User: What chemical problem does this site on an actinomycete STAS domain-containing protein pose for a nanobody?

Target sequence: MGMALVHVTRIGTQVVVRLTGELGDAASAELDRAFDEVRVLASSLVAVDLQDVELVEGAGLDFIARLHACWRVKLLNAPTGLRARLASTG

Starting nanobody: QVQLQESGGGLVQAGGSLRLSCAASAAIFSKYHFGWYRQAPGKERAAAAAALRSGSTFAADSVKGRFTISRDNAKNTVYLQMNSLKPEDTAVYYCAAFDLAEDFGKYWGQGTQVTVSS

Backbone model:
Amino acid sequence: MGMALVHVTRIGTQVVVRLTGELGDAASAELDRAFDEVRVLASSLVAVDLQDVELVEGAGLDFIARLHACWRVKLLNAPTGLRARLASTG
Amino acid sequence: QVQLQESGGGLVQAGGSLRLSCAASAAIFSKYHFGWYRQAPGKERAAAAAALRSGSTFAADSVKGRFTISRDNAKNTVYLQMNSLKPEDTAVYYCAAFDLAEDFGKYWGQGTQVTVSS
């Protein structure tokens, strides 16, 4: 499957964004729609579930950075090595 | 030792403008994304704007069109240009440096007060 999925849910007072698959430039439209959903639902904290992420680059990195710019972000379930890659990327 | 230093805050009348500066060391500036955050009395700290290492910028809805963030690579400084200021913009403004793996900013400035009078 070459498709990226971005699912936004509200759990109590927190918004959870689940990222699945390859989050790159081909996913820009899906990422933009998801960001608009987060803007409507979130107040202070956004959790980002990375359990099923295969790759994050380009628009995917920008999406996570946009979340950091607007809310406090908590990363959940990051696959081995992904957290370190996110710490080192621009 | 302060790793991020804000300046440019002060008292301004509604409708006026201010430019905030955030000076960083070269190491911090080159490695991190930057954001401006604000905290009004009795409220939670909220994001105002961010500038990514890529050059992309973002602004919160409440300040969109009025606040512009920028990075000056030559001076290792991040700016927040605030135009059309309103009394509700009154807050302490903080500069923060963050990477994408942290739960919140890794480095924070001490804050600079902006007061907008009617």

Reply: The largely helical surface mixes small and greasy side chains with charged ones, so a binder must cover nonpolar patches while leaving polar groups with partners or water. All structures and binding effects here are inferred by computation, not observed. Numbering runs sequentially along each chain, without an antibody scheme.

User: What do Leu52Phe and Phe58Tyr in CDR2 do?

Reply: This candidate ranks higher and becomes the current lead. Leu52 touches only the target's Ala65, whereas Phe52 spreads across Ala65, Arg66 and Ala69; small alanines plausibly leave room for a flat ring. Binder position 58 moves from target Arg66 to Cys70, and the binder's Arg53 gains a hydrogen bond to the target's Ser88 backbone. Either swap could be responsible.

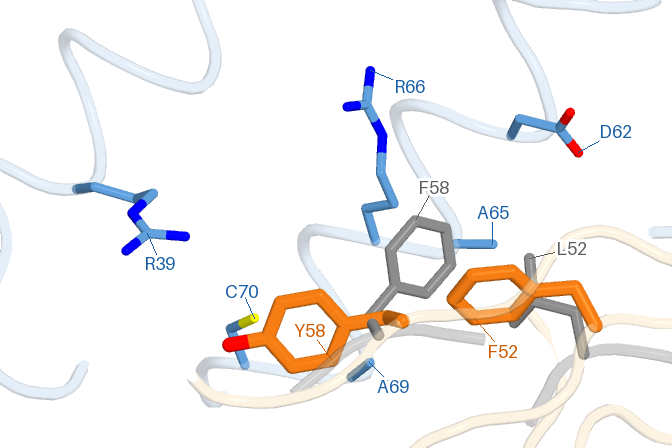
Leu52Phe and Phe58Tyr near target Ala65, Arg66, Ala69 and Cys70, with old side chains gray, new ones orange and target residues blue. In every panel, a dashed line is a polar contact in that particular model; the description keeps to bonds found in a majority of the models.

User: And Leu100Tyr with Ala101Val, in CDR3?

Reply: They are predicted to be severely damaging, leaving no reliable pose. In the lead, Leu100 nestles against the target's Ile64, Ala65, His68, Leu86 and Gly90, and Ala101 against Arg83, Leu86 and Ala87. Larger side chains may crowd this patch.

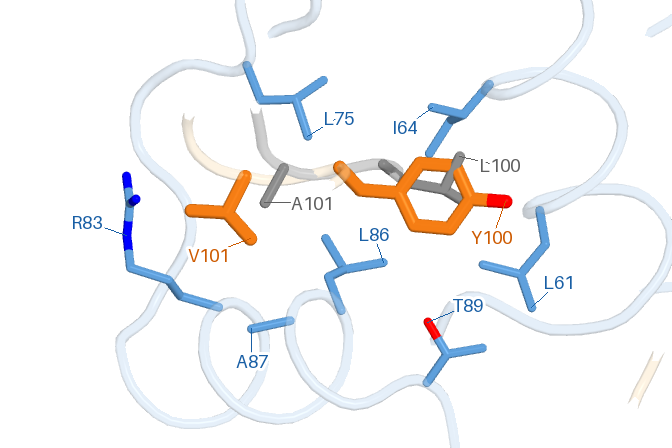
Leu100Tyr and Ala101Val beside target Ile64, Arg83, Leu86 and Ala87.

User: What about Ser56Trp in CDR2 with Leu100Met?

Reply: The candidate ranks far lower, and its placement is uncertain. Ser56 only grazes the target's Asp62, where a bulky indole may fit poorly, while methionine replaces the branched leucine with a more flexible chain. The two effects cannot be separated.

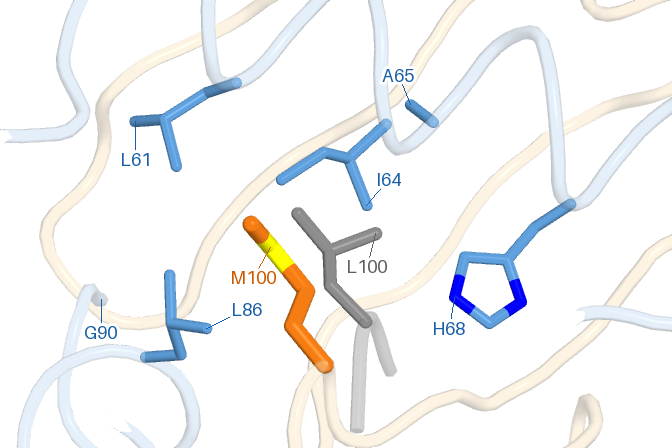
Leu100Met amid target Leu61, Ile64, Ala65, His68 and Leu86.

User: How do Glu102Thr and Phe104Glu in CDR3 fare?

Reply: They are predicted to strengthen binding greatly, and both join the lead. The contacts do not explain why: position 102 just brushes the target's His68 and Val73 before and after, and 104 has no consistent partner. Replacing an exposed greasy ring or relocating a charge might favor the loop's bound shape.

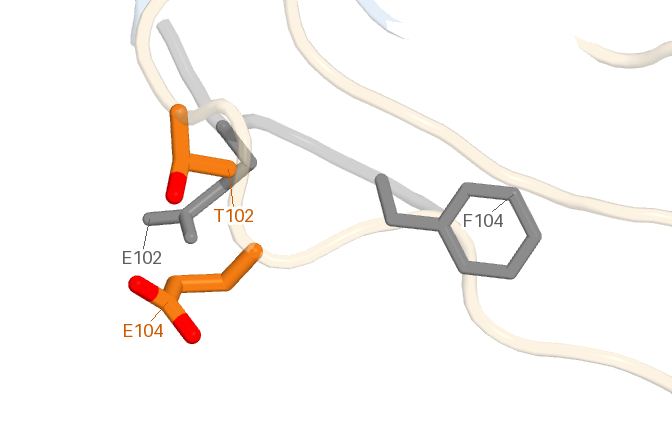
Glu102Thr and Phe104Glu, with no target residue near enough to draw.

User: Suppose Leu100Tyr comes with Ala101Trp?

Reply: Expect a much weaker binder. Tyr100 keeps the backbone hydrogen bond to the target's His68 but stops packing against that residue. Trp101 reaches target Leu75, yet gives up Ala87 and the backbone hydrogen bond to Arg83. The binder's His33, Arg53 and Asp103 also lose contacts, suggesting that the two rings unseat their surroundings.

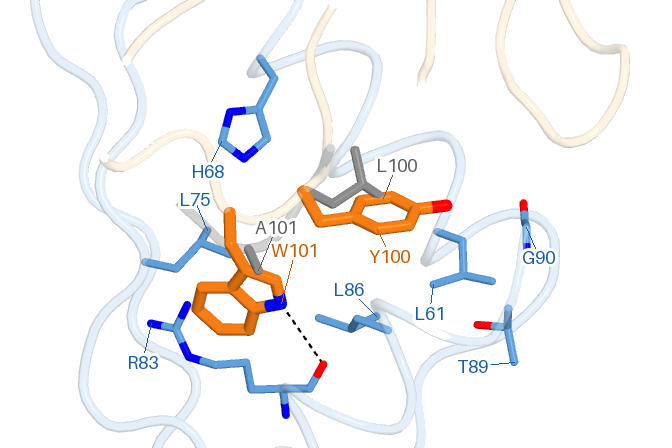
Leu100Tyr and Ala101Trp among target His68, Leu75, Arg83 and Leu86.

User: What about Leu100Met with Asp103Glu?

Reply: This ranks lower. Met100 retains leucine's partners and adds target Gly90. The longer Glu103 still lies against target Lys74 but loses the hydrogen bond with Arg72. The binder's Ala101 also lets go of target Arg83 and Leu86, which may outweigh gains at binder His33 and Ala47.

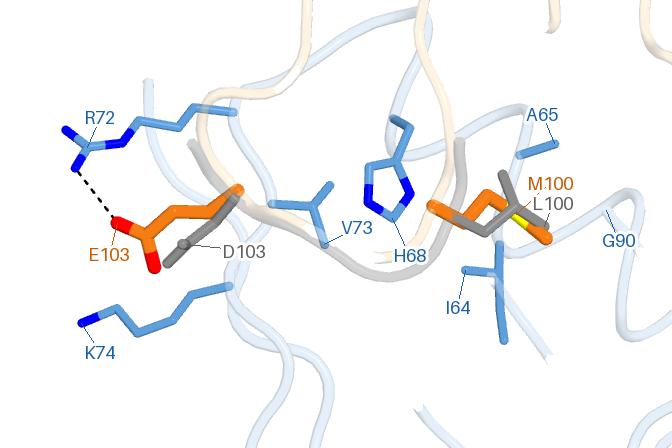
Leu100Met and Asp103Glu near target Ile64, His68, Arg72 and Lys74.

User: What happens with Asp99Glu and Thr102Glu in CDR3?

Reply: Binding is predicted to weaken sharply, and no dependable pose emerges. In the lead, Asp99 rests on the target's Ala87 and Thr102 hardly meets the target. Restoring Glu102 alongside binder Asp103 and Glu104 might concentrate too much negative charge, though the swaps are not separated.

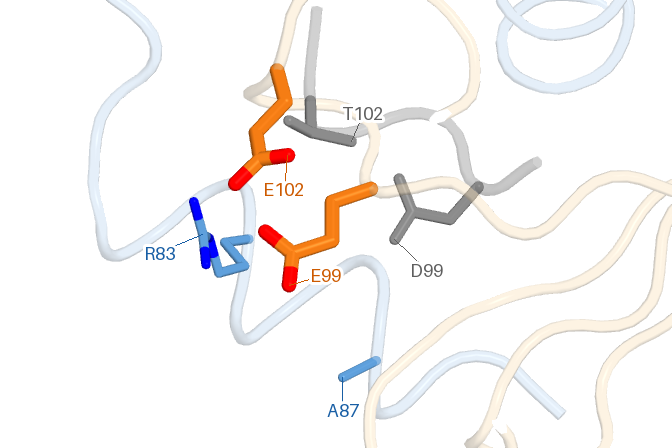
Asp99Glu and Thr102Glu with target Arg83 and Ala87.

User: And Phe52Ile with Ser56Leu, both in CDR2?

Reply: The pair ranks far below the lead. Ile52 keeps only the target's Ala65, surrendering Arg66 and Ala69. Ser56 now hydrogen-bonds to target Asp62, and Leu56 can only set hydrocarbon against that carboxylate. Both changes look unfavorable, and the binder's Arg53 and Lys106 lose hydrogen bonds too.

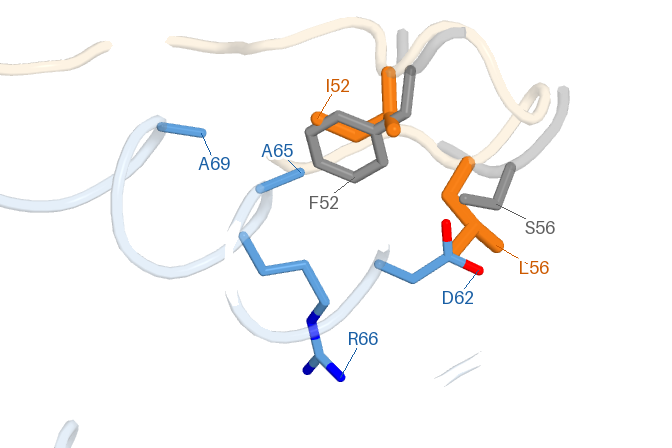
Phe52Ile and Ser56Leu facing target Asp62, Ala65, Arg66 and Ala69.

User: How about Ile28Thr in CDR1 with Asp99Glu?

Reply: These swaps are predicted to be advantageous and enter the lead. Position 28 makes no lasting contact either way, and Glu99 leaves the target's Ala87 to skim His68. The binder's His33 trades packing on target Gly90 for a hydrogen bond to its backbone, while Leu100 and Ala101 shed some packing. The contacts offer no clear reason for the gain.

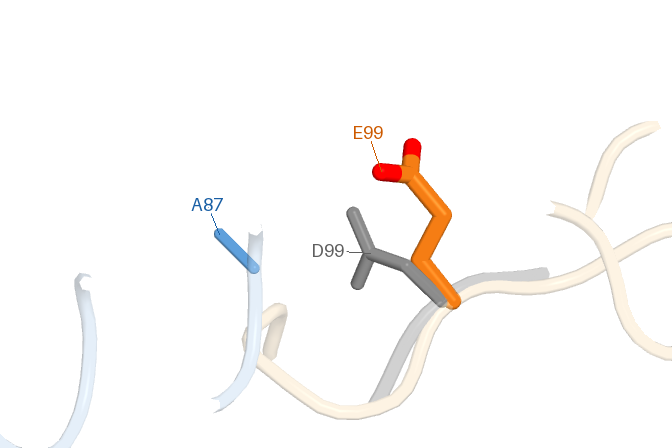
Asp99Glu beside target Ala87.

User: What do Phe98Val and Leu100Ile do in CDR3?

Reply: They give a much weaker predicted binder, in a shifted pose. Val98 keeps phenylalanine's target partners, Ala65, His68 and Ala69. Ile100, however, abandons the patch around target Leu61, Ile64 and His68, backbone hydrogen bond included, and touches only Ala87. Branching next to the backbone may fit badly here, although the smaller Val98 could contribute.

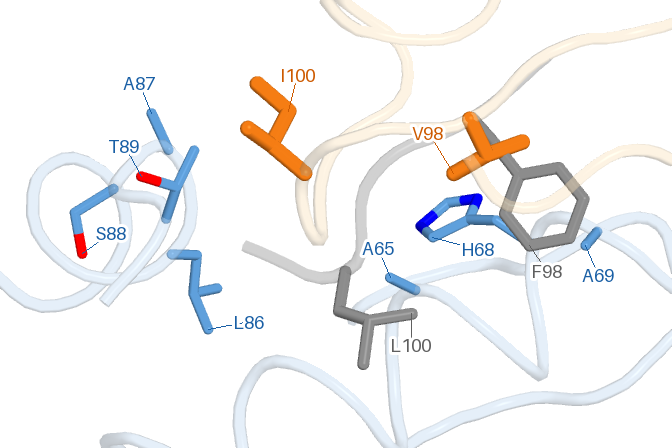
Phe98Val and Leu100Ile with target Ala65, His68, Ala69 and Ala87.

User: And Arg53Thr in CDR2 with Phe98Tyr?

Reply: The candidate ranks lower. Arg53 hydrogen-bonds to the target's Ser88 backbone and lies along Thr89 and Gly90; the short Thr53 only bonds to the Thr89 backbone. Tyr98 keeps the ring's packing and adds a hydrogen bond to the target's Ala65 backbone, but binder Asp103 loses its salt bridge with target Arg83. A new hydrogen bond need not mean a net gain.

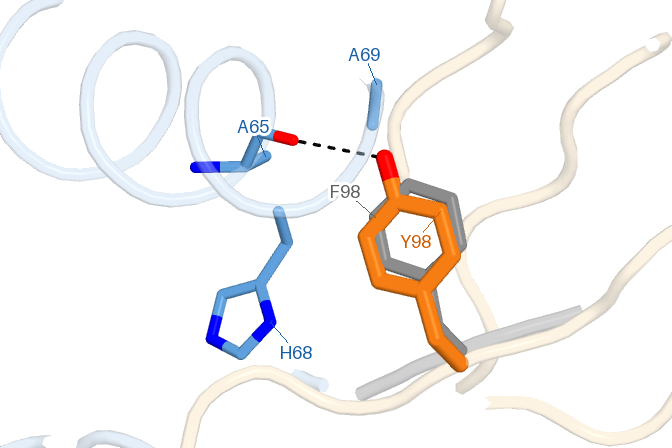
Phe98Tyr against target Ala65, His68 and Ala69.

User: What if Arg53Thr comes with Glu99Leu?

Reply: That is predicted to weaken binding. Leu99 finds the target's Gly90, but Thr53 again lacks arginine's packing, and binder Asp103 loses its links to target Leu75 and Arg83. The repeated pattern suggests that arginine's reach matters, though Thr53 never appears alone.

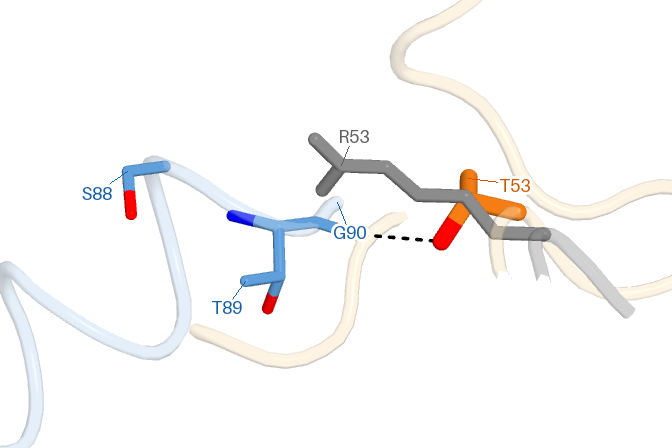
Arg53Thr next to target Ser88, Thr89 and Gly90.

User: How do Phe29Leu in CDR1 and Glu99Ser fare?

Reply: They rank below the lead. Position 29 has no regular target partner, and 99 stays at the fringe of target His68. Yet hydrogen bonds vanish between binder Ala101 and target Arg83, and between binder Asp103 and target Leu75, hinting at an indirect effect on loop shape.

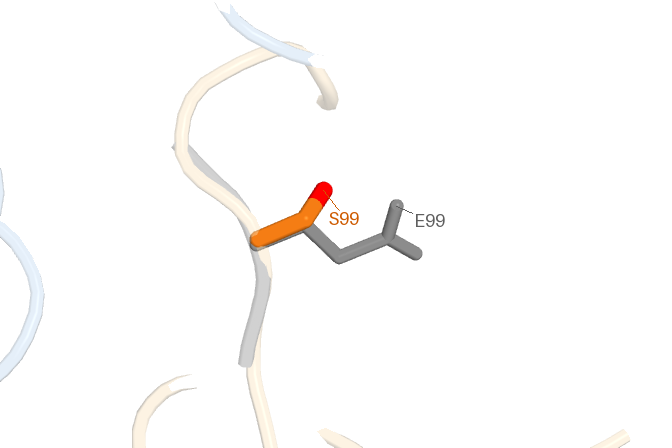
Glu99Ser, with no target residue within drawing range.

User: What about Leu100Pro with Asp103Leu?

Reply: The prediction is heavily damaging, with no trustworthy pose. Proline lacks a backbone NH and leucine's reach, which could disrupt both the hydrogen bond to target His68 and the nearby packing. Leu103 cannot reproduce aspartate's salt bridge to target Arg83 or its hydrogen bond to the Leu75 backbone.

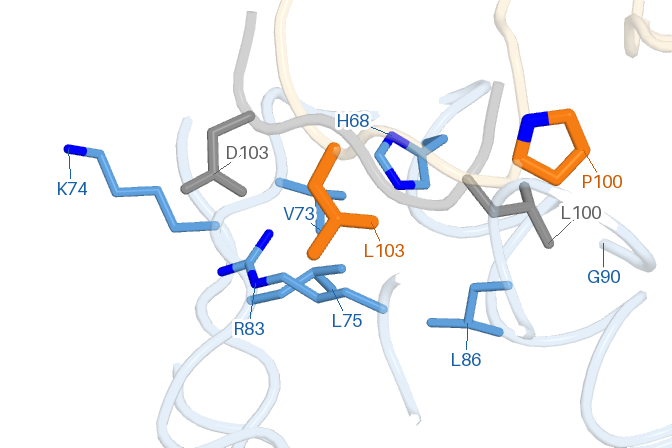
Leu100Pro and Asp103Leu near target His68, Lys74, Leu75 and Arg83.

User: And Phe52Leu with Lys106Arg in CDR3?

Reply: This is expected to be a weaker binder. Leu52 touches the target's Asp62 and Ala65 but misses Arg66 and Ala69. Arg106 keeps lysine's hydrogen bond to the target's His68 backbone and adds one to Trp71, yet also leaves Ala69. Uncovering that alanine may be the cost.

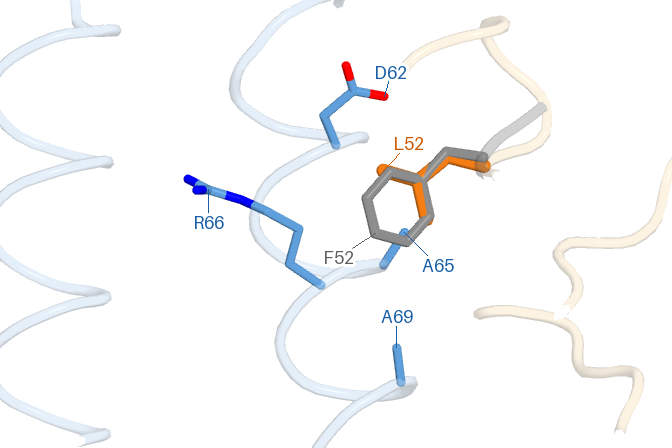
Phe52Leu by target Asp62, Ala65, Arg66 and Ala69.

User: What do Tyr58Val and Phe98Trp do?

Reply: Together they rank far lower. Val58 touches the target's Arg66 instead of Phe35 and Cys70, which tyrosine reaches. Trp98 hydrogen-bonds to the target's Ala65 backbone but no longer packs on that residue. Binder Phe52 also loses target Ala69, and binder Leu100 its packing on His68, so the larger ring may displace its neighbors.

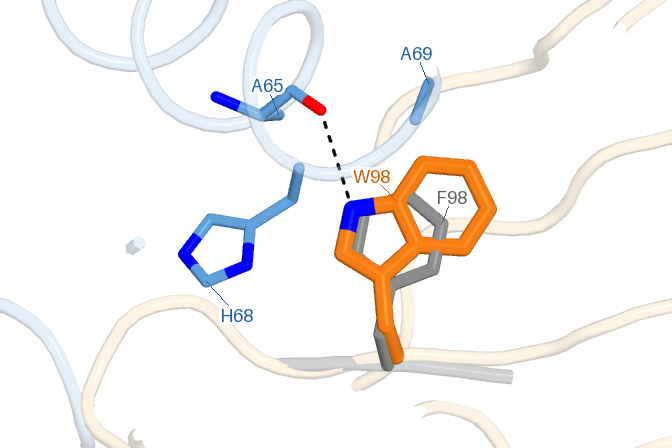
Phe98Trp over target Ala65, His68 and Ala69.

User: Which design is best overall?

Reply: The lead carrying Ile28Thr, Leu52Phe, Phe58Tyr, Asp99Glu, Glu102Thr and Phe104Glu. It ranks far higher than the start, with a confidently modelled interface.

Final sequence: QVQLQESGGGLVQAGGSLRLSCAASAATFSKYHFGWYRQAPGKERAAAAAAFRSGSTYAADSVKGRFTISRDNAKNTVYLQMNSLKPEDTAVYYCAAFELATDEGKYWGQGTQVTVSS

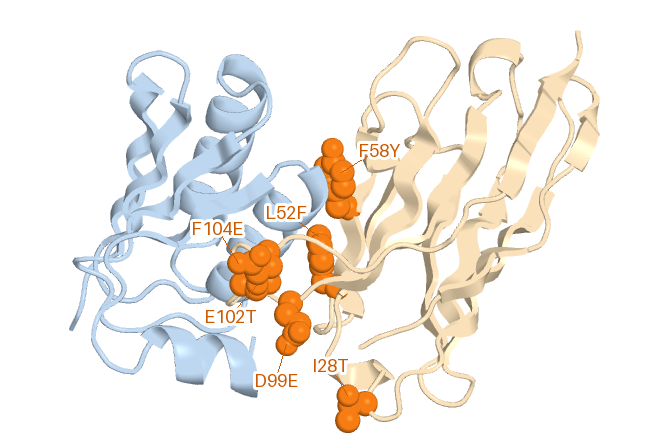
The final complex, with the target pale blue, the binder pale orange and side chains that differ from the start as orange spheres.

User: So what does this target want from a binder?

Reply: With the caution that every swap comes paired, the predictions favor a closely fitted nonpolar core. Binder Leu100 sits against target Leu61, Ile64, Ala65 and His68, and a small Ala101 fits by Leu86 and Ala87. Phenylalanines at binder positions 52 and 98 cover the helix around target Ala65 and Ala69, while binder Tyr58 reaches target Phe35 and Cys70.

Around that core, they favor matched polar partners: binder Ser54 and Ser56 for target Asp62, binder Asp103 for target Arg83, and framework Asp61 for target Arg39. The binder's His33, Tyr37, Arg53 and Lys106 bond to the target's backbone. Polar residues at binder positions 28, 99, 102 and 104 accompany the gains despite little direct contact.

The predictions argue against replacing the binder's Leu100, enlarging Ala101, shrinking the rings at 52 and 58, resizing Phe98, shortening Arg53, or putting greasy side chains at 56 and 103, where the target presents charges.